# Side-chain replacements in a minibinder against a Clostridium MazG domain protein

The binder covers a helical surface of a MazG nucleotide pyrophosphohydrolase domain-containing protein from Clostridium, where exposed aromatic and methionine side chains lie among acidic and basic ones.

Target sequence: MNLIKAYEEYTRVNNDYVNFIEGLVNSDLGDCNETQIKEELLCAQNSFESIKIRIDVEKVEEKDQENLRDLKYLVMDALFISADLVAFYKYKQPERFKMRAVNYINKKRRAEMFKDNHDGSCRV

Starting minibinder, 84 residues: SKEAYEELIGLLEELKERIKGKSLEEREKIFDEIRDKVARLYVDNPDPPLAKAIADAYRKAPRYLNPEVVEEAIEEVRKAKRAA

Co-folded model of the target and the binder:
């Protein structure tokens, strides 16, 4: 029960995060509202940290252990990128920012494609 | 367990030593290797104090790509190990 809620929160936060960082990459980090961008990057980091705190104490039945392990990895991966992008933005490393963000966006797109249809895929 | 803390400290010490004298591109490759090992350590050791130590240390160390920041992260993990 609590695991399902944590996964749903991760999915919502991560979808918003992916959309946000894709927008930054598409604008080539040329937006003029640096304060808002810094705040949104930190807000995302704090949101992933909140989810991590919740799942770190989660206890589940044996049948759900692999799902919990998967969620923990997903949240840690999100914490790693959120920390990287805060730093790369703050210290003006736009090439590293874009490379890291594009890799994460592409990783999430590939995961959605496999989940959507495992069989033959069929399209591009 | 105290062994997981020691493994985390060892990974961070490896990071600190391997990035010395390296280009930024080389440091990124080293980060990727260490990051994956830290993530596996976290997944296999779900103890909340260790998980917090991992997140805090990693968030500090990789941001600045320099050995002094990594040493600060190592000290935070040592502090968490003593309290465990």
């Amino acid at each position: 029960m609590n695991l399902i809620k944590a996964y749903e929160e991760y999915t919502r936060v991560n979808n918003d995060y992916v959309n946000f960082i894709e927008g930054l990459v598409n604008s080539d980090l040329g937006d003029c509202n640096e304060t808002q961008i810094k705040e949104e990057l930190l807000c995302a980091q704090n949101s992933f940290e909140s989810i991590k705190i919740r799942i770190d104490v989660e206890k589940v039945e044996e049948k759900d252990q692999e799902n919990l392990r998967d969620l923990k990895y997903l949240v840690m991966d999100a914490l790693f990128i959120s920390a990287d992008l805060v730093a790369f933005y703050k210290y003006k490393q736009p090439e590293r920012f874009k490379m890291r963000a594009v890799n994460y966006i592409n990783k999430k797109r590939r995961a959605e494609m496999f989940k959507d249809n495992h069989d033959g895929s069929c399209r591009v | 367990s105290k062994e997981a803390y020691e493994e985390l400290i060892g990974l961070l010490e490896e990071l600190k030593e391997r990035i010395k004298g390296k280009s930024l591109e080389e440091r990124e490759k080293i980060f990727d290797e260490i990051r994956d090992k830290v993530a596996r350590l976290y997944v296999d050791n779900p103890d909340p104090p260790l998980a917090k130590a991992i997140a805090d240390a990693y968030r500090k160390a990789p941001r600045y790509l320099n050995p002094e920041v990594v040493e600060e992260a190592i000290e935070e993990v040592r502090k968490a190990k003593r309290a465990a």

The binder meets the target mainly through helices 2 and 3, covering target Y73, M76 and F80 and forming salt bridges with target E49, D84 and R96. All structures and binding changes here are computed predictions, not measurements. Each mutant is made from, and compared with, the best design so far, called the template.

## A51W

Binder A51, in helix 3, only grazes target K52 and D56. The predicted verdict on A51W is neutral. The tryptophan lies against target K52, M76, L79 and F80, and binder E28, F31 and I54 gain contacts. However, binder Y42 leaves target K72 and binder R59 loses its salt bridge to target E49, so gains and losses may cancel.

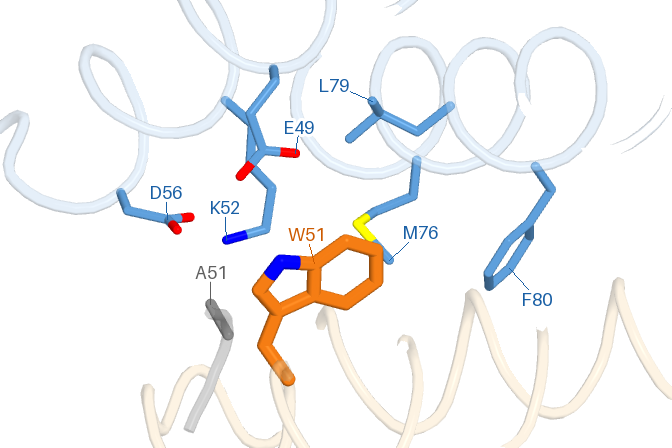
A51W, with the old side chain in gray, the new one in orange, and target residues including K52, M76, L79 and F80 in blue. These views use one predicted model apiece and draw its polar contacts as dashes; the description keeps to bonds found in a majority of the models.

## R63L

Binder R63, in helix 3, rests on target A87. In the model, R63L renders the binder no more or less sticky toward the target. Leucine keeps that contact and reaches target Y91, suggesting that the positive charge is dispensable.

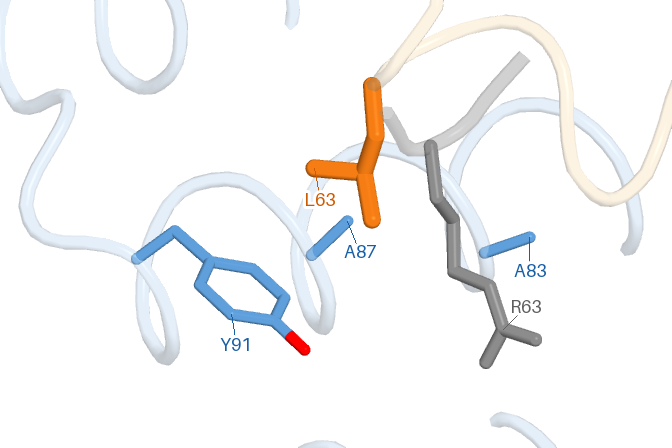
R63L beside target A83, A87 and Y91.

## E28R

Binder E28, in helix 2, forms a salt bridge with target R96. The E28R mutant is predicted to be a worse binder than the template. It cannot be placed reliably on the target, plausibly because an attractive charge pair becomes a repulsive one.

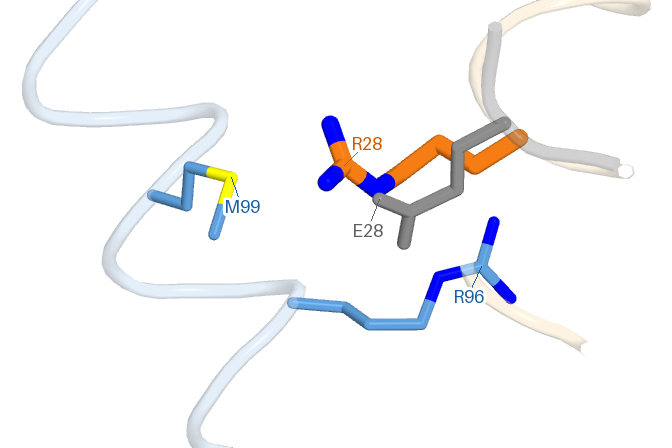
E28R laid onto the earlier design's pose, with target R96 and M99.

## E28Y

Tyrosine now replaces binder E28, the partner of target R96. The computed verdict is a loss. The binding pose is again uncertain. Since tyrosine is uncharged, removing the carboxylate may be enough to do harm, although the added bulk could contribute.

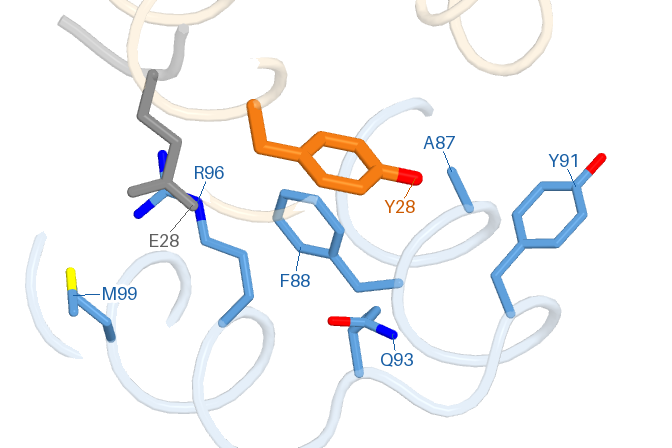
E28Y with target residues including F88, R96 and M99.

## Y64E

Binder Y64, in helix 3, makes no lasting contact with the target. Y64E is predicted to render the binder stickier, and this mutant becomes the template. The glutamate only brushes target R96. Elsewhere, binder I54 meets target F80 and binder Y58 hydrogen-bonds to target D84, while binder Y42, R59 and L65 lose contacts. The benefit may come from a shift in seating, or from longer-range attraction to the target's arginine.

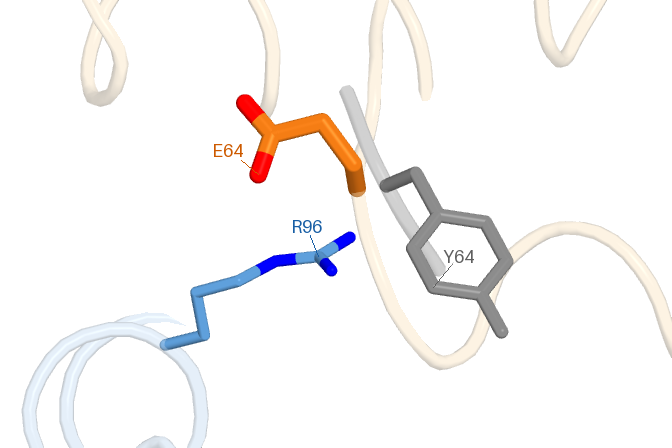
Y64E near target R96, with the old binder laid onto the new pose.

## D36I

Binder D36, in helix 2, hydrogen-bonds to target Y73. The D36I mutant is expected to bind less well than the template. Isoleucine sits against the same tyrosine, and binder R63 loses touch with target Y91. Nonpolar contact apparently does not make up for the hydrogen bond.

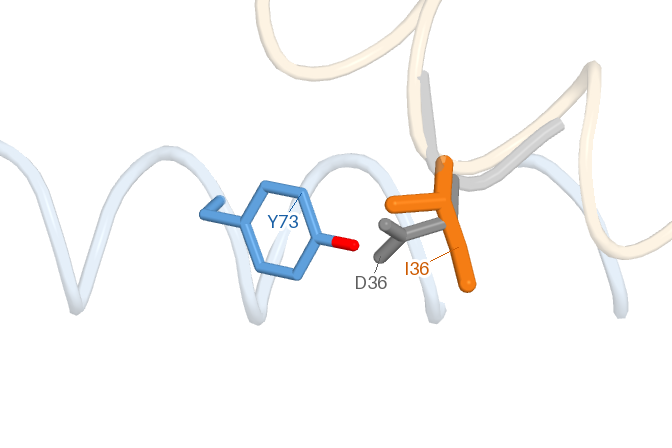
D36I beside target Y73.

## R63F

In the current template, binder R63 lies against target Y91 and has a backbone hydrogen bond with target Q93. For R63F, the modelled verdict is neutral. Phenylalanine preserves the packing, and the backbone bond moves to target R96, seemingly an even exchange.

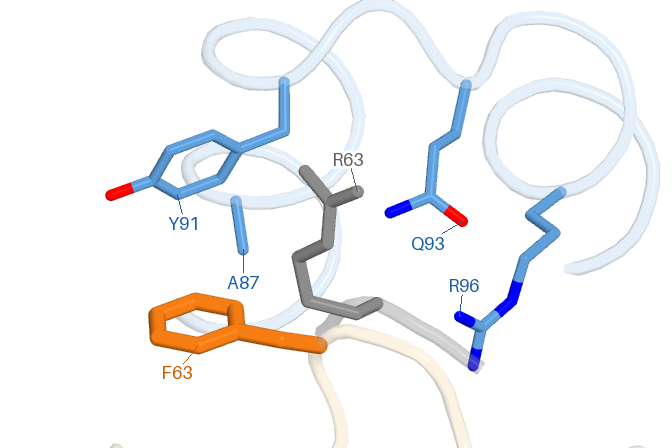
R63F with target A87, Y91, Q93 and R96.

## R63M

Methionine takes the place of binder R63, next to target Y91 and Q93. The replacement leaves predicted stickiness about the same. Both contacts persist and a backbone bond to target R96 appears, perhaps offset as binder Y42 loses its bond to target D56 and binder Y58 leaves target F80.

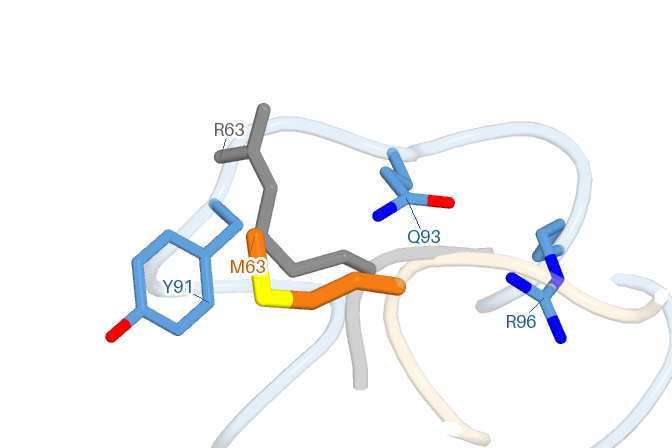
R63M with target Y91, Q93 and R96.

## E28Y in the Y64E background

Binder E28, again replaced by tyrosine, here touches target M99 as well as pairing with target R96. The mutant is predicted to be a far worse binder than the template. No dependable pose emerges. The glutamate at binder position 64 apparently cannot stand in for the one at 28.

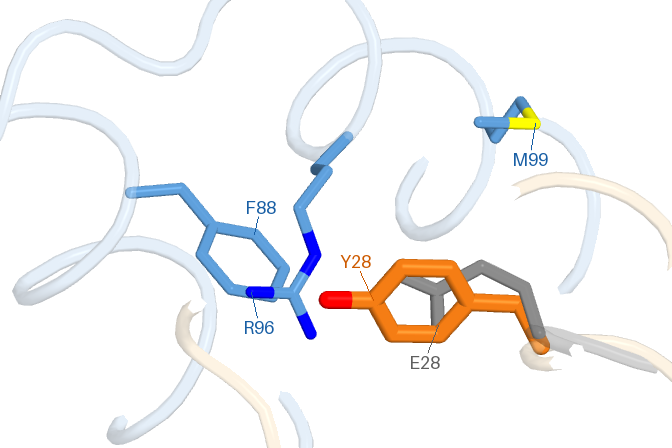
E28Y laid onto the earlier design's pose, with target F88, R96 and M99.

## L24F

Binder L24, in helix 2, leans on target R96 and M99. The computed verdict on L24F is neutral. The ring keeps both neighbours and adds target E95, but binder Y58 parts from target D84 and binder P62 loses a backbone bond to target R96. The extra contact may be paid for along helix 3.

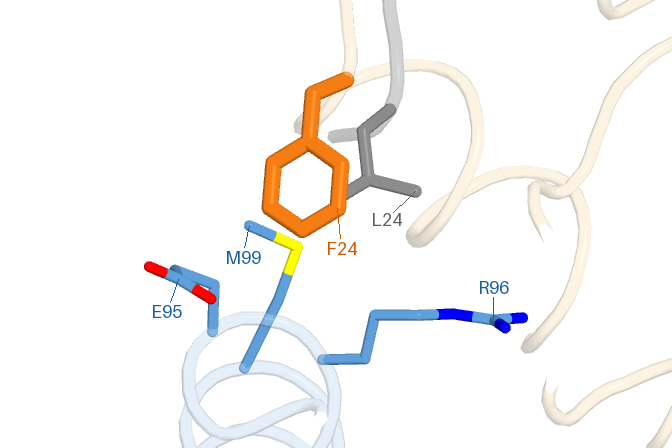
L24F beside target E95, R96 and M99.

## R63Y

Tyrosine replaces binder R63, which contacts target Y91 and Q93. In the model, R63Y probably renders the binder less sticky. Both contacts give way to a backbone bond with target R96. Phenylalanine retains the packing in this same template, so the added hydroxyl may be awkward to accommodate.

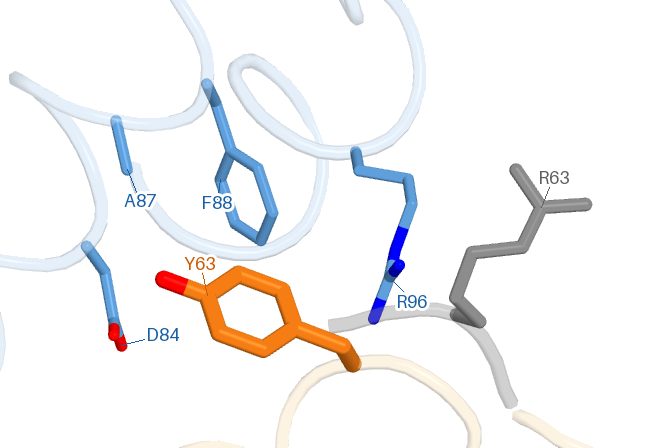
R63Y with target D84, A87, F88 and R96, the old binder laid onto the new pose.

## L24Q

Polar glutamine replaces binder L24, the neighbour of target R96 and M99. The mutant is predicted to be about as good a binder as the template. Glutamine scarcely reaches target R96, and binder P62 loses its backbone bond to that residue. Together with L24F, this suggests that packing at position 24 contributes little.

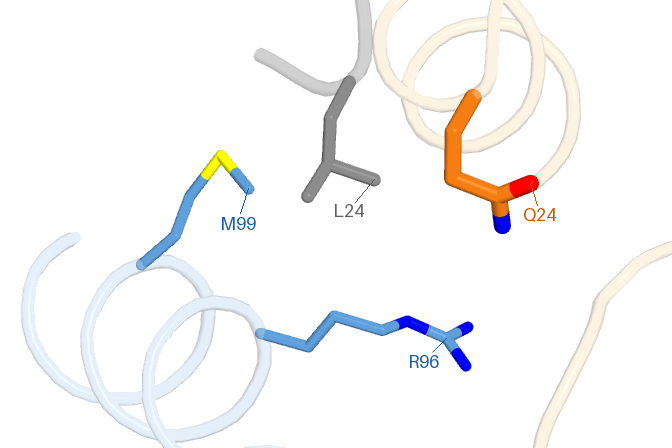
L24Q beside target R96 and M99.

## R35K

Binder R35, in helix 2, forms a salt bridge with target D84 and lies against target F80 and the like-charged R100. The predicted verdict on R35K is a loss. The mutant has no well-defined pose, although its charge is unchanged. Arginine's flat guanidinium group probably offers packing and hydrogen-bond geometry that lysine cannot match.

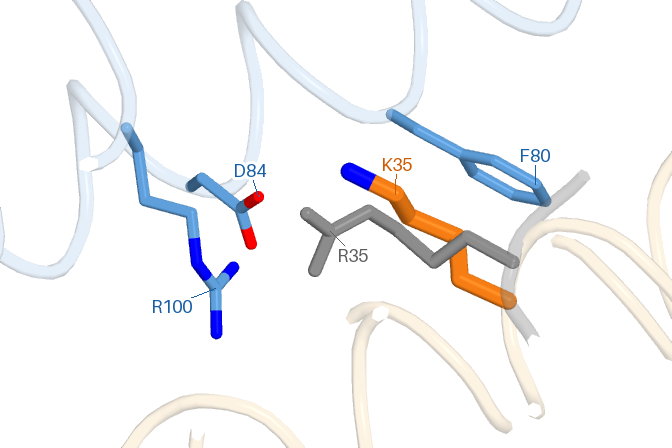
R35K with target F80, D84 and R100.

## E25D

Binder E25, in helix 2, rests against target M99. E25D is computed to render the binder less sticky. Aspartate, one methylene shorter, hardly reaches the methionine. Reduced packing may be responsible, as may aspartate's lower helix propensity.

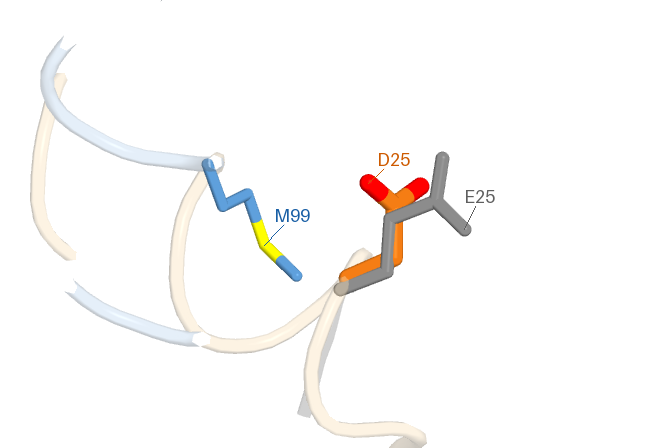
E25D beside target M99.

## V38L and P62S

Binder V38, in helix 2, contacts target F80, while binder P62, in helix 3, has a backbone hydrogen bond with target R96. The mutant combining V38L and P62S is predicted to be a far better binder than the template, and both replacements are carried forward.

Binder L38 only skims target F80. Binder S62 hydrogen-bonds to target D84 and R100, with backbone bonds to target R96 and R100. Binder R35 switches its salt bridge from target D84 to D77, approaching the like-charged target K107, and binder R63 pairs with target D84 instead. Binder Y42 loses its bond to target D56, and binder V43 leaves target R69. The polar network around the serine is a plausible cause, but neither replacement is tested alone, so the credit cannot be assigned.

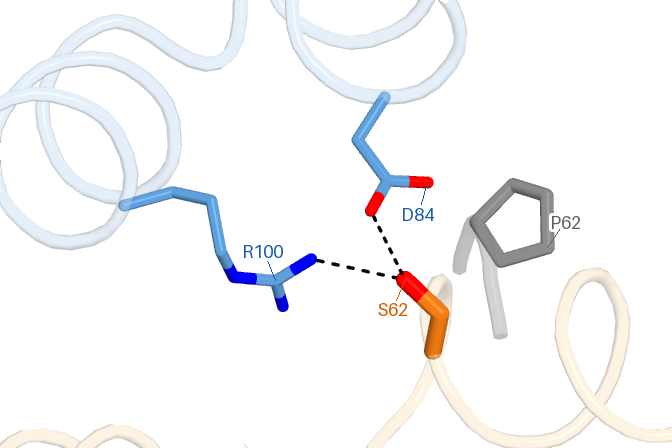
P62S with target D84 and R100, the old binder laid onto the new pose.

## R63A

Binder R63 now pairs with target D84, touches target A87 and has a backbone bond with target R96. The modelled verdict on R63A is neutral. Alanine keeps only the backbone bond, while binder A39 gains contact with target M76. The salt bridge seems expendable, perhaps because binder Y58 and S62 already engage the same aspartate.

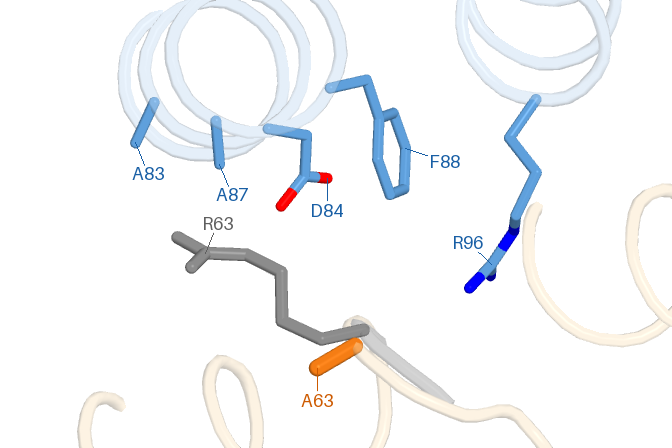
R63A with target residues including D84, A87 and R96.

## Y42H

Binder Y42, in helix 2, lies against target K52 and M76 and hydrogen-bonds to the lysine. Y42H renders the binder stickier in the prediction and joins the template. Histidine retains only the contact with target M76, so the contacts do not explain the gain.

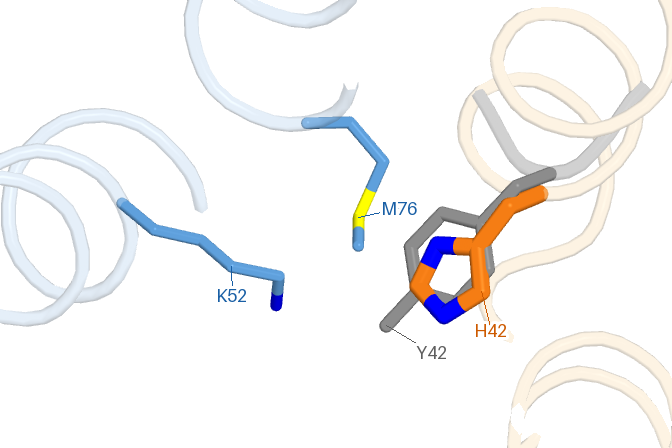
Y42H beside target K52 and M76.

## Y58V

Binder Y58, in helix 3, spans target F80 and D84, hydrogen-bonding to the latter. The Y58V mutant is expected to be a worse binder than the template. Valine reaches only target F80, and binder R35 comes close to the like-charged target R100. Tyrosine's length and hydroxyl probably let it serve a nonpolar and an acidic neighbour at once.

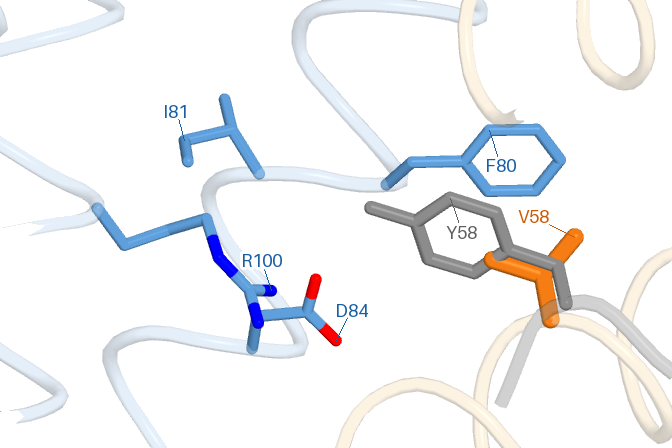
Y58V with target F80, I81, D84 and R100.

## V38L, Y42H, P62S and Y64E together

The best design overall carries these four replacements. It is predicted to bind far better than the start, and its interface is modelled with confidence.

Final sequence: SKEAYEELIGLLEELKERIKGKSLEEREKIFDEIRDKLARLHVDNPDPPLAKAIADAYRKASRELNPEVVEEAIEEVRKAKRAA

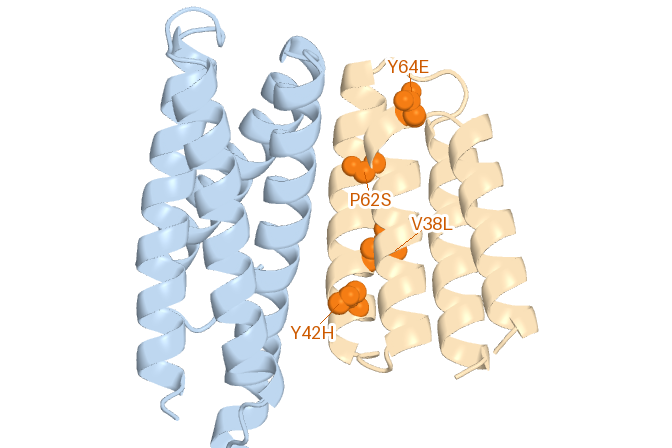
The whole final complex, with the target in pale blue, the binder in pale orange and side chains that differ from the start as orange spheres.

## What this target wants from a binder

The predictions favor a binder that covers target Y73, M76 and F80 and places well-matched polar groups around them. Binder A39, H42 and V43 supply much of the cover, with histidine preferred to tyrosine at 42. Binder F31 against target R100 and binder D44 paired with target R69 extend the interface, although neither is tested by replacement.

On binder helix 2, the predictions favor glutamate at 28 for target R96 and R100, arginine at 35 for target D77 and F80, and a hydrogen-bonding aspartate at 36 for target Y73. On helix 3, they favor tyrosine at 58 for target F80 and D84, and glutamate over tyrosine at 64. Serine at 62, bonded to target D84 and R100, is favored in combination with leucine at 38.

Binder positions 24 and 63 accept varied side chains, with tyrosine at 63 a probable exception, and tryptophan at 51 adds contact without predicted benefit. The changes to avoid are removing or reversing the charge at 28 and trading the hydrogen bonds at 36 or 58 for purely nonpolar contact. Even the conservative replacements R35K and E25D lower predicted binding, which suggests that this surface selects for reach and shape as well as charge.